Side-chain preferences of a minibinder against a phenylacetic acid degradation-related protein

The target is a phenylacetic acid degradation-related protein from Flavobacteriales, and the binder is a helical miniprotein of 90 residues.

Target sequence: MKTPQDIVTEMMNTDAFSQWLGIRILEIEPGFCKLTITVRPEMVNGHQTAHGGISYSISDSALAFAANSRGQKAVSIETSIAHIAPVFVNDELLVICKEINCGKTIGRYESIVYNQNQKIIAKFNGTVFRHPELW

Starting binder sequence: SKEFVDFMMGIYESRKYALNFVEERLKKQQDERTLAILRDAQAANEAFGQAIENGASEEEIEAAFEVYRVHARNLIAGMDQSDAEEAANQ

Folding the sequences together gives this model.
């Protein structure tokens, strides 16, 4: 039987994009994920602010880790993000993803992205489909 | 912009992948009501992908994505309802 840590290690090992983002997982429990990245120069546009896809992507990874860490395979079917503040090179982004509700088929999650000054950068909501297959 | 288009294409492909999983399960469950809702979500996602590929404006692409999100929420509600009906019959 795989632990949350085992599941997320396997997911990271097969996900080049999550590796490229430089995701470092700080905490993983069933339905919960805390992770961080450092914003690199190649992640920003010509105005020295990060593309909105960075916040979306790390929030979606945190959702995937939190949902799959419960043991059933899960995939996102609906997500939305509100961008609240800009992101700059060298920012340390912290994502905290919490489960709102987890039923038989549907799981609902919220990710909040903070910067190094504990300022909210983005709020993300996502819904996953829970497959009966186990990890 | 190219960055916007690449980002939206990634969303399109991710949702297509997820909806295939949902379809597989609903077919095994013979949940015809929810399968009909799924087909609407699949059609909306394909229209979203087509808007991207056809070079539609960013506003048009976002509007197509919002249509997908409406259908996705209906699909989620349908699956929740099926789960609730199944639990009531236990």
């Amino acid at each position: 039987m795989k632990t949350p840590q085992d599941i997320v290690t396997e997911m990271m090992n097969t996900d080049a994009f999550s590796q490229w983002l430089g995701i470092r997982i700080l905490e993983i429990e069933p339905g919960f994920c805390k992770l961080t990245i450092t914003v690199r120069p190649e992640m920003v546009n010509g105005h020295q602010t990060a593309h909105g896809g960075i916040s979306y992507s790390i929030s979606d990874s945190a959702l995937a880790f939190a949902a799959n860490s419960r043991g059933q395979k899960a995939v996102s079917i609906e997500t939305s993000i509100a961008h609240i503040a800009p992101v700059f090179v060298n920012d340390e982004l912290l994502v905290i993803c919490k489960e709102i509700n987890c039923g038989k088929t549907i799981g609902r999650y919220e990710s909040i992205v903070y910067n190094q000054n504990q300022k909210i950068i983005a709020k993300f909501n996502g819904t996953v489909f829970r497959h009966p297959e186990l990890w | 912009s190219k960055e916007f288009v690449d980002f939206m294409m990634g969303i399109y492909e991710s949702r297509k992948y997820a909806l295939n999983f949902v379809e597989e399960r609903l077919k095994k469950q013979q949940d015809e009501r929810t399968l009909a809702i799924l087909r609407d979500a699949q059609a909306a996602n394909e229209a979203f992908g087509q808007a991207i590929e056809n070079g539609a404006s960013e506003e048009e692409i976002e509007a197509a994505f919002e249509v997908y999100r409406v259908h996705a929420r209906n699909l989620i509600a349908g699956m929740d309802q099926s789960d609730a009906e199944e639990a009531a019959n236990q």

The site centres on target strands bearing Val75 to Ser80, Ile106, Arg108, Thr127 and Phe129, a partly hydrophobic surface with charges at Glu78 and Arg108. Beside it lie a target helix carrying Gly53 and Tyr56, and loops that include Lys104, Thr105, His131 and Pro132. The binder meets this surface with its first and third helices.

All structures and binding outcomes described here are computed, and none has been measured. Each step makes one or two substitutions in the best binder so far, called the parent, and is judged against it.

1. Asp80, which forms a salt bridge from the binder's third helix to target Arg108, is changed to Met. With this modification, predicted affinity holds steady. Met80 gives up the bridge and rests against target Ile106, so a hydrophobic contact may compensate for the charged one. The parent is retained.

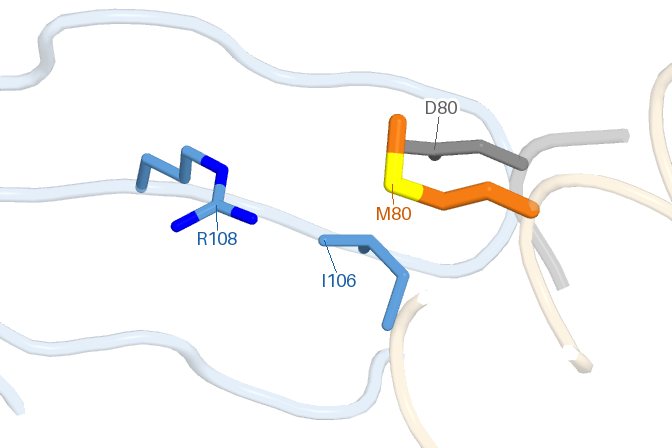
Asp80 to Met, with the old side chain in gray, the new in orange, and target Ile106 and Arg108 in blue. In every panel, a dashed line is a polar contact in that particular model; the text counts only contacts that most of the models share.

2. Phe7 to Arg replaces a first-helix ring lying against target Gly53 and Tyr56. The substitution leaves predicted affinity about the same, and the parent stays. Arg7 keeps only the Gly53 contact, which suggests that the ring's contact with Tyr56 contributes little.

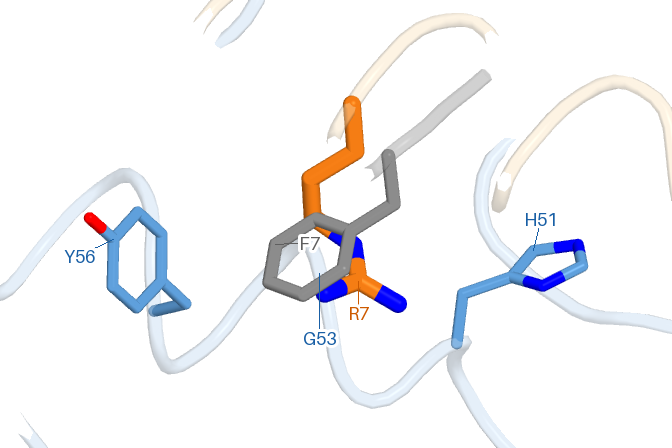
Phe7 to Arg, beside target His51, Gly53 and Tyr56.

3. Arg15 to His is paired with Asp80 to Leu. Arg15 touches target Ser76 and Ile77 and hydrogen-bonds to Thr79, while Asp80 bridges to target Arg108. Under these substitutions, computed affinity holds steady, and neither is kept. His15 touches only target Ile77, Leu80 meets target Ile106, and binder Arg69 gains a hydrogen bond to the target's Thr79 backbone, perhaps offsetting the losses.

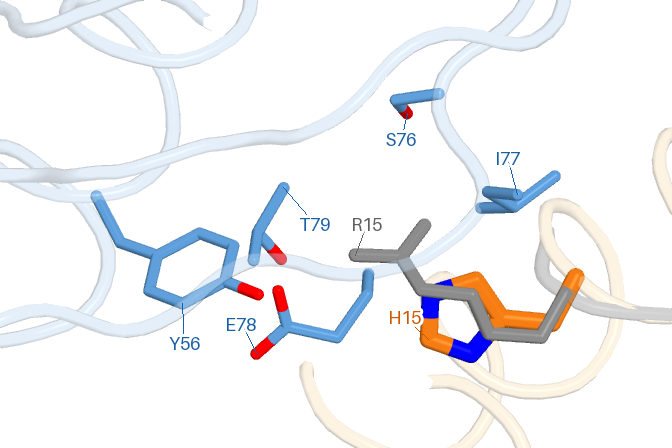
Arg15 to His, with target Tyr56 and Ser76 to Thr79.

4. Ile76 to Leu alters a third-helix residue seated against target Ile77, Ile106 and Thr127. The variant is predicted to be a far worse binder than the parent. Leu76 loses target Ile106, and binder Met79 loses target Thr105 and Ile106. As the two side chains are isomers, the position of the branch probably matters to the fit.

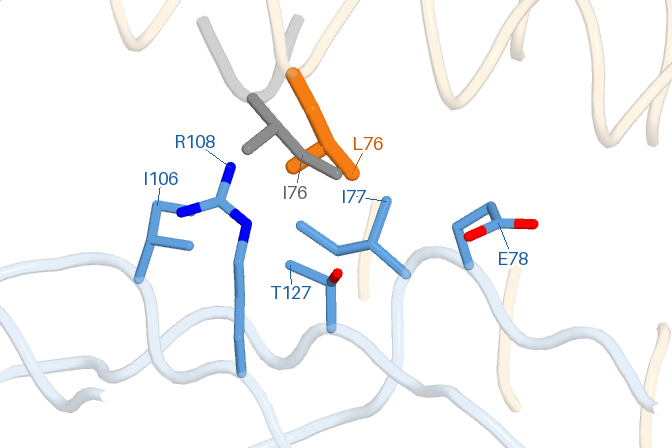
Ile76 to Leu, among target Ile77, Ile106 and Thr127.

5. Tyr68, on the third helix, hydrogen-bonds to the backbone of target Ile77. The binder is modified through Tyr68 to Phe, and its predicted affinity falls. Phe68 only grazes that residue. Since the hydroxyl alone is removed, its bond to the strand is the likely loss.

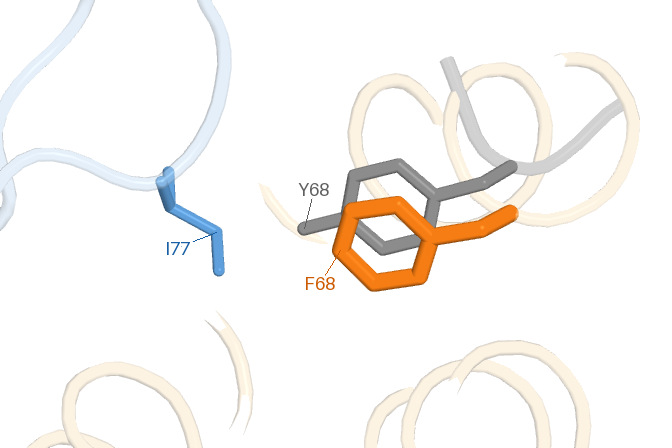
Tyr68 to Phe, beside target Ile77.

6. Arg69 to Leu replaces a basic side chain lying against target Glu78. The effect is to lower modelled affinity. Leu69 still touches the glutamate but cannot complement its charge, a plausible cause. Binder Arg15 also loses its bond to target Thr79, and binder Met79 its contacts with target Thr105 and Ile106.

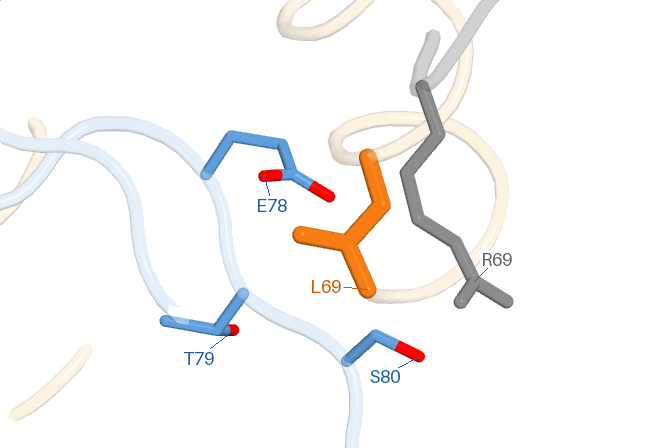
Arg69 to Leu, with target Glu78, Thr79 and Ser80.

7. Phe4 to Met and Phe21 to Tyr both alter the first helix, where Phe4 brushes target His51 and Phe21 covers target Val75 and Phe129. Under this pair, predicted affinity goes down. Met4 meets target His51 and Gly53, while Tyr21 trades target Val75 for His131. Binder Met79 loses target Ile106, and binder Asp83 its bond to the target's Thr105 backbone. These losses may explain the decline, but neither substitution can be singled out.

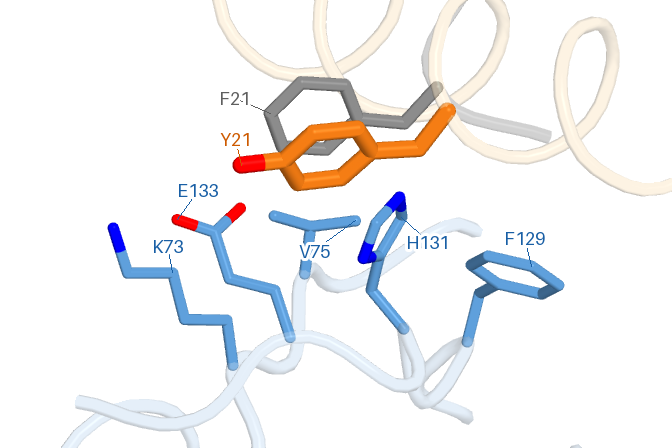
Phe21 to Tyr, with target Val75, Phe129 and His131.

8. Arg69 to Asn accompanies Met79 to Asp. Arg69 lies along target Glu78, and Met79 against target Thr105, Ile106 and Phe129. In the prediction, this variant looks far weaker than the parent. Asn69 bonds to the backbone of target Thr79, while Asp79 scarcely reaches the target. Placing a short carboxylate at a hydrophobic patch is probably costly, although removing the positive charge may also contribute.

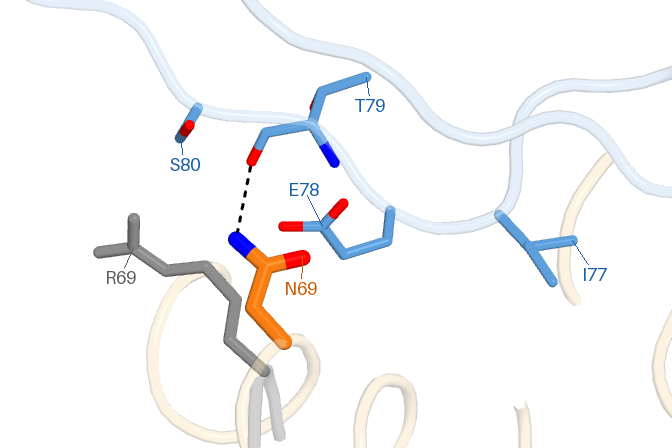
Arg69 to Asn, along target Ile77 to Ser80.

9. Ala18 sits on the first helix against target Val75. When it is changed to Val, expected affinity falls. Val18 additionally reaches target Ile77 and Phe129, but binder Arg15 loses target Ile77 and binder Met79 loses target Thr105. The extra bulk may disturb an already close fit.

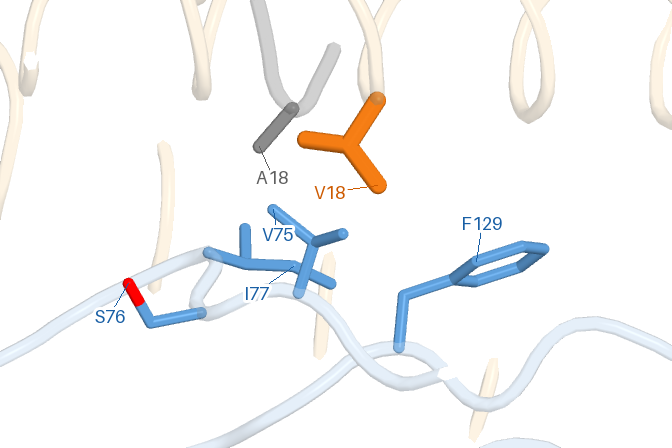
Ala18 to Val, among target Val75, Ser76, Ile77 and Phe129.

10. Glu24 to Ala shortens a first-helix residue that only skims target His131. This leaves predicted affinity essentially unchanged, and the parent stands. Ala24 makes no lasting target contact, consistent with a peripheral position.

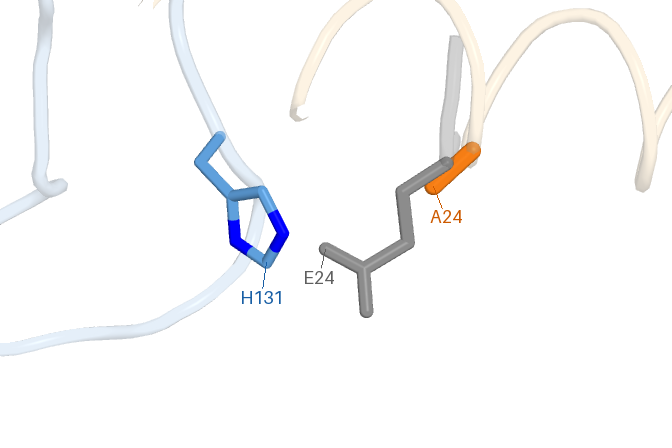
Glu24 to Ala, near target His131.

11. Arg69 to Lys and Asp80 to Glu conserve the charges facing target Glu78 and Arg108, respectively. Under these substitutions, predicted affinity goes up, and the variant becomes the parent. Lys69 stays against target Glu78, while Glu80 keeps the salt bridge and also reaches target Ile106. Its extra methylene may allow packing and charge pairing at once, though neither substitution is tested alone.

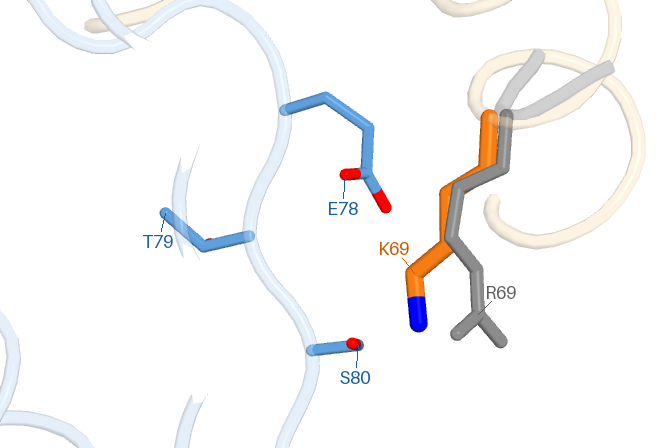
Arg69 to Lys, with target Glu78, Thr79 and Ser80.

12. Arg73 to Met is combined with Ile76 to Val. Arg73 forms a salt bridge with target Glu78, and Ile76 contacts target Ile77, Ile106 and Thr127. The variant is modelled as a worse binder than the parent. Val76 keeps those neighbours, but Met73 hardly meets target Glu78, and binder Lys69 loses it. Lost charge pairing is a likely cause, possibly compounded by the smaller valine.

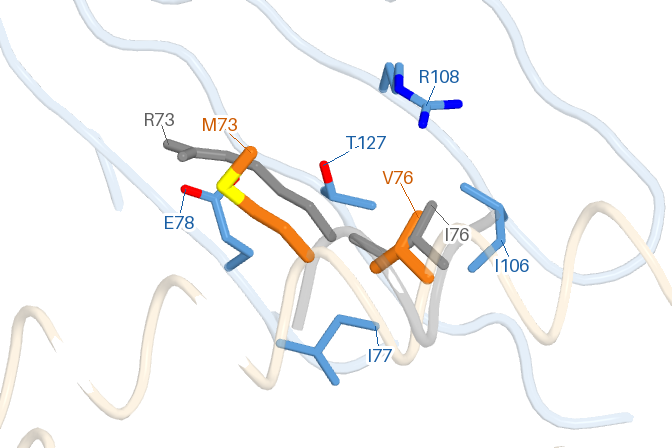
Ile76 to Val and Arg73 to Met, with target Ile77, Glu78, Ile106 and Thr127.

13. Phe4 lightly touches target His51, while Glu80 engages target Ile106 and Arg108. The binder is modified through Phe4 to Asn and Glu80 to Ala, and its computed affinity falls sharply. Neither new residue holds a target contact. The loss at Glu80 is the more evident explanation, but an effect of Asn4 cannot be excluded.

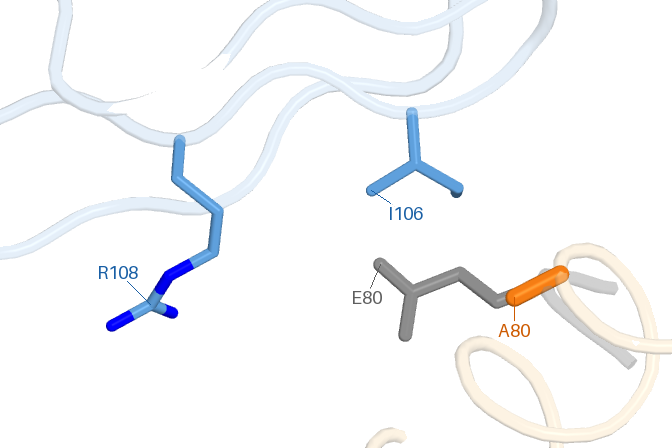
Glu80 to Ala, beside target Ile106 and Arg108.

14. Tyr17 to Met and Glu80 to Arg replace a ring against target Val75 and the acidic partner of target Arg108. Together they lower predicted affinity. Met17 has no stable contact, and binder Ile76 loses target Ile106. Arg80 touches target Ile106 and hydrogen-bonds to Asn101, which apparently fails to repay the lost salt bridge and packing.

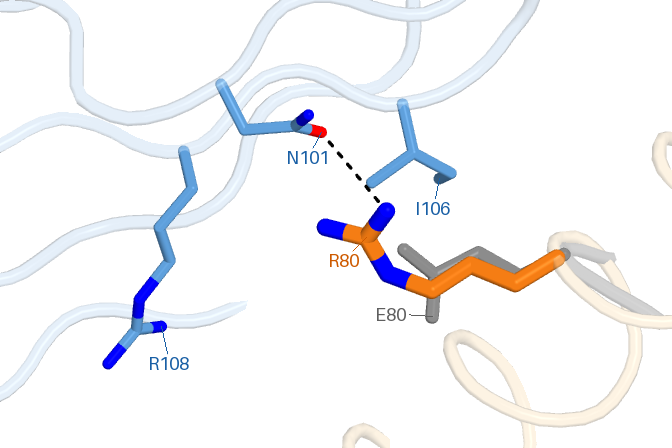
Glu80 to Arg, with target Asn101, Ile106 and Arg108.

15. Phe21 to Asn removes a ring that, in the current parent, touches target Phe129 and His131. Under this substitution, modelled affinity holds steady, and the parent is kept. Asn21 reaches the same residues, so an aromatic side chain seems unnecessary here.

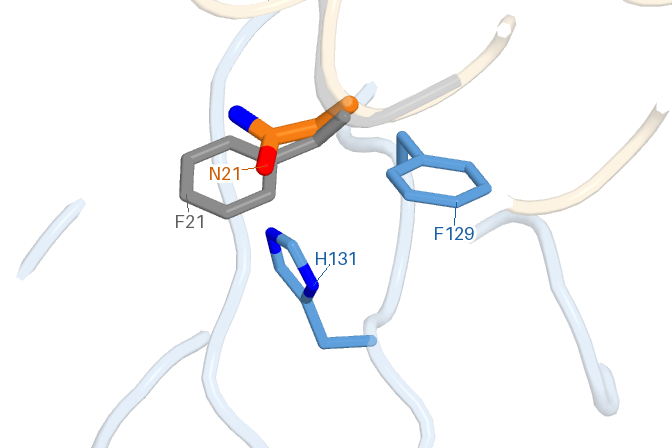
Phe21 to Asn, beside target Phe129 and His131.

16. Tyr68 to Phe is joined by Lys69 to Tyr. Tyr68 bonds to the backbone of target Ile77, and Lys69 lies against target Glu78. The variant is predicted to bind far more weakly than the parent. Phe68 loses the bond, Tyr69 meets the glutamate without a countercharge, and binder Arg15 loses its bond to target Thr79. The penalties suggested by steps 5 and 6 may be adding together.

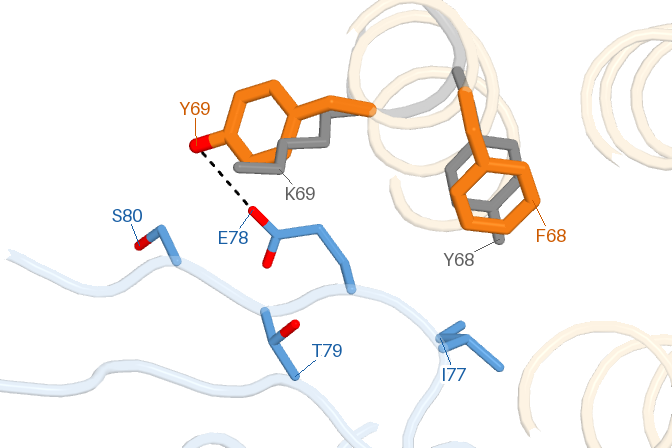
Lys69 to Tyr and Tyr68 to Phe, along target Ile77 to Ser80.

17. Arg25 to Gln comes with Ile76 to Leu. Arg25, on the first helix, touches target Phe129 and Pro132, bonds to Thr105 and the Arg130 backbone, and lies near the like-charged Lys104. Binder Ile76 contacts target Ile77, Ile106 and Thr127. With the binder so modified, predicted affinity falls. Gln25 keeps the packing but bonds to target His131 instead, and Leu76 keeps its neighbours. Step 4 casts suspicion on leucine, although the contacts do not settle the cause.

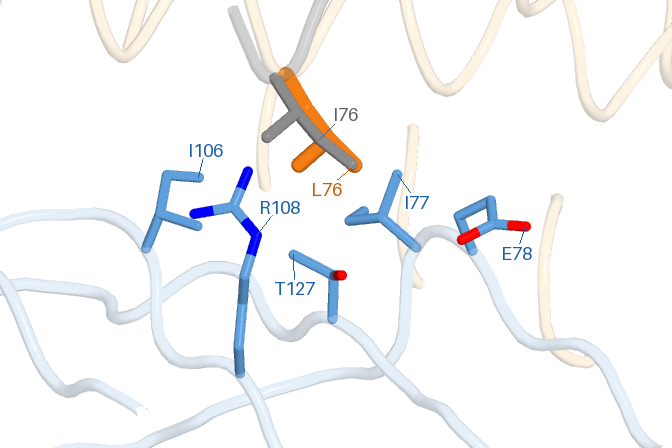
Ile76 to Leu, with target Ile77, Ile106 and Thr127.

18. Ala18 to Leu and Ala72 to His enlarge residues facing target Val75 and Glu78, respectively. Their joint effect is a large drop in predicted affinity. Leu18 touches target Ile77, and His72 bonds to its backbone. The binder shifts position, with its Phe7 and Ile11 losing their contacts on the target helix, probably because the original arrangement cannot accommodate the added bulk.

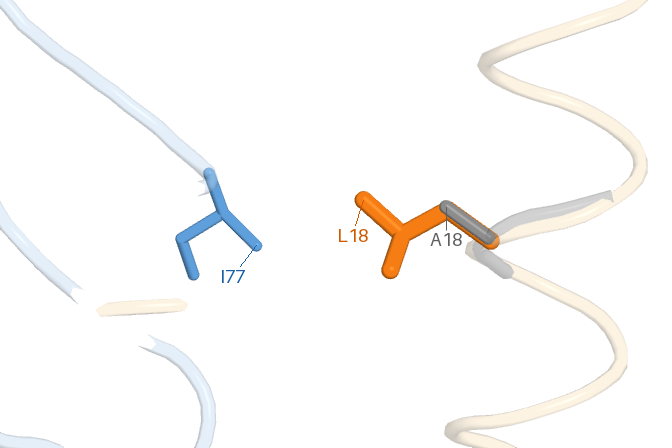
Ala18 to Leu beside target Ile77, with the old binder laid onto the new pose.

19. Arg25 to Tyr replaces the residue that touches target Phe129 and Pro132, bonds to Thr105 and the Arg130 backbone, and sits near Lys104. Under this substitution, predicted affinity goes up, and the variant is kept. Tyr25 lies against target Thr105, Phe129 and Pro132 without those hydrogen bonds, while binder Phe21, Asp83 and Glu86 gain packing with target Lys73, Thr105 and Lys104, respectively. Ring packing and relief of charge repulsion probably both help.

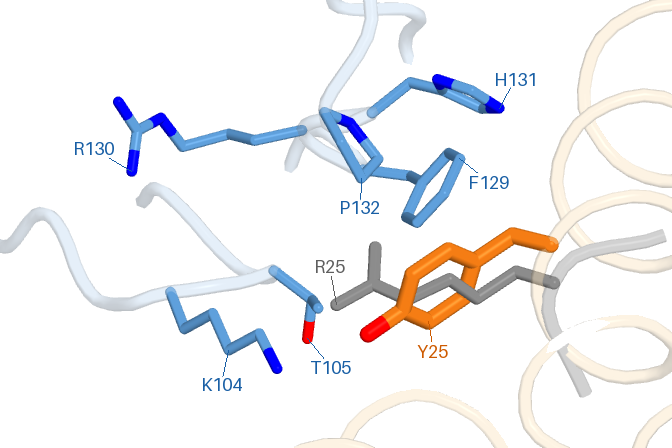
Arg25 to Tyr, among target Lys104, Thr105, Phe129 and Pro132.

The best design overall carries Arg69 to Lys, Asp80 to Glu and Arg25 to Tyr. It is predicted to bind far better than the starting design, and its interface is modelled with confidence.

Final binder sequence: SKEFVDFMMGIYESRKYALNFVEEYLKKQQDERTLAILRDAQAANEAFGQAIENGASEEEIEAAFEVYKVHARNLIAGMEQSDAEEAANQ

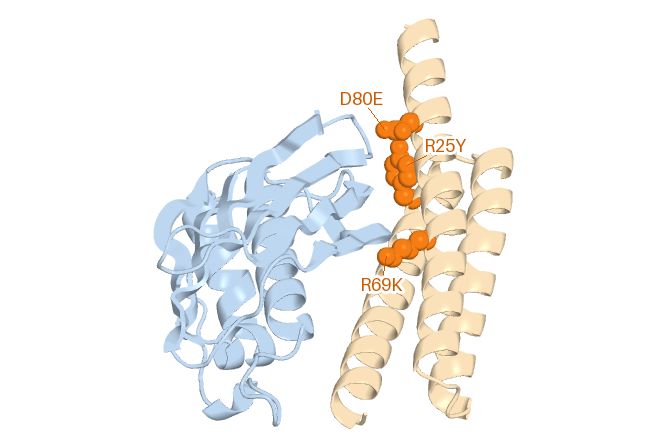
The final complex, with the target in pale blue, the binder in pale orange, and side chains that differ from the start as orange spheres.

The predictions favor a third helix that combines close hydrophobic fit with complementary charge. Binder Ile76 and Met79 cover the patch formed by target Ile77, Ile106, Thr127 and Phe129, and the hydroxyl of binder Tyr68 bonds to the strand backbone. Basic residues at binder positions 69 and 73 suit target Glu78, while glutamate at position 80 reaches both target Arg108 and Ile106. The support for Arg73, Met79 and Glu80 comes from paired substitutions and is less certain.

On the first helix, the predictions favor alanine at position 18, facing target Val75, and tyrosine at position 25, against target Phe129 and Pro132. Binder positions 7, 21 and 24 each tolerate a quite different side chain. The changes to avoid in the binder are leucine at 76, loss of the hydroxyl at 68, an uncharged residue at 69, and added bulk at 18, alone or together with 72. Aspartate at 79 and alanine or arginine at 80 are probably also unfavorable.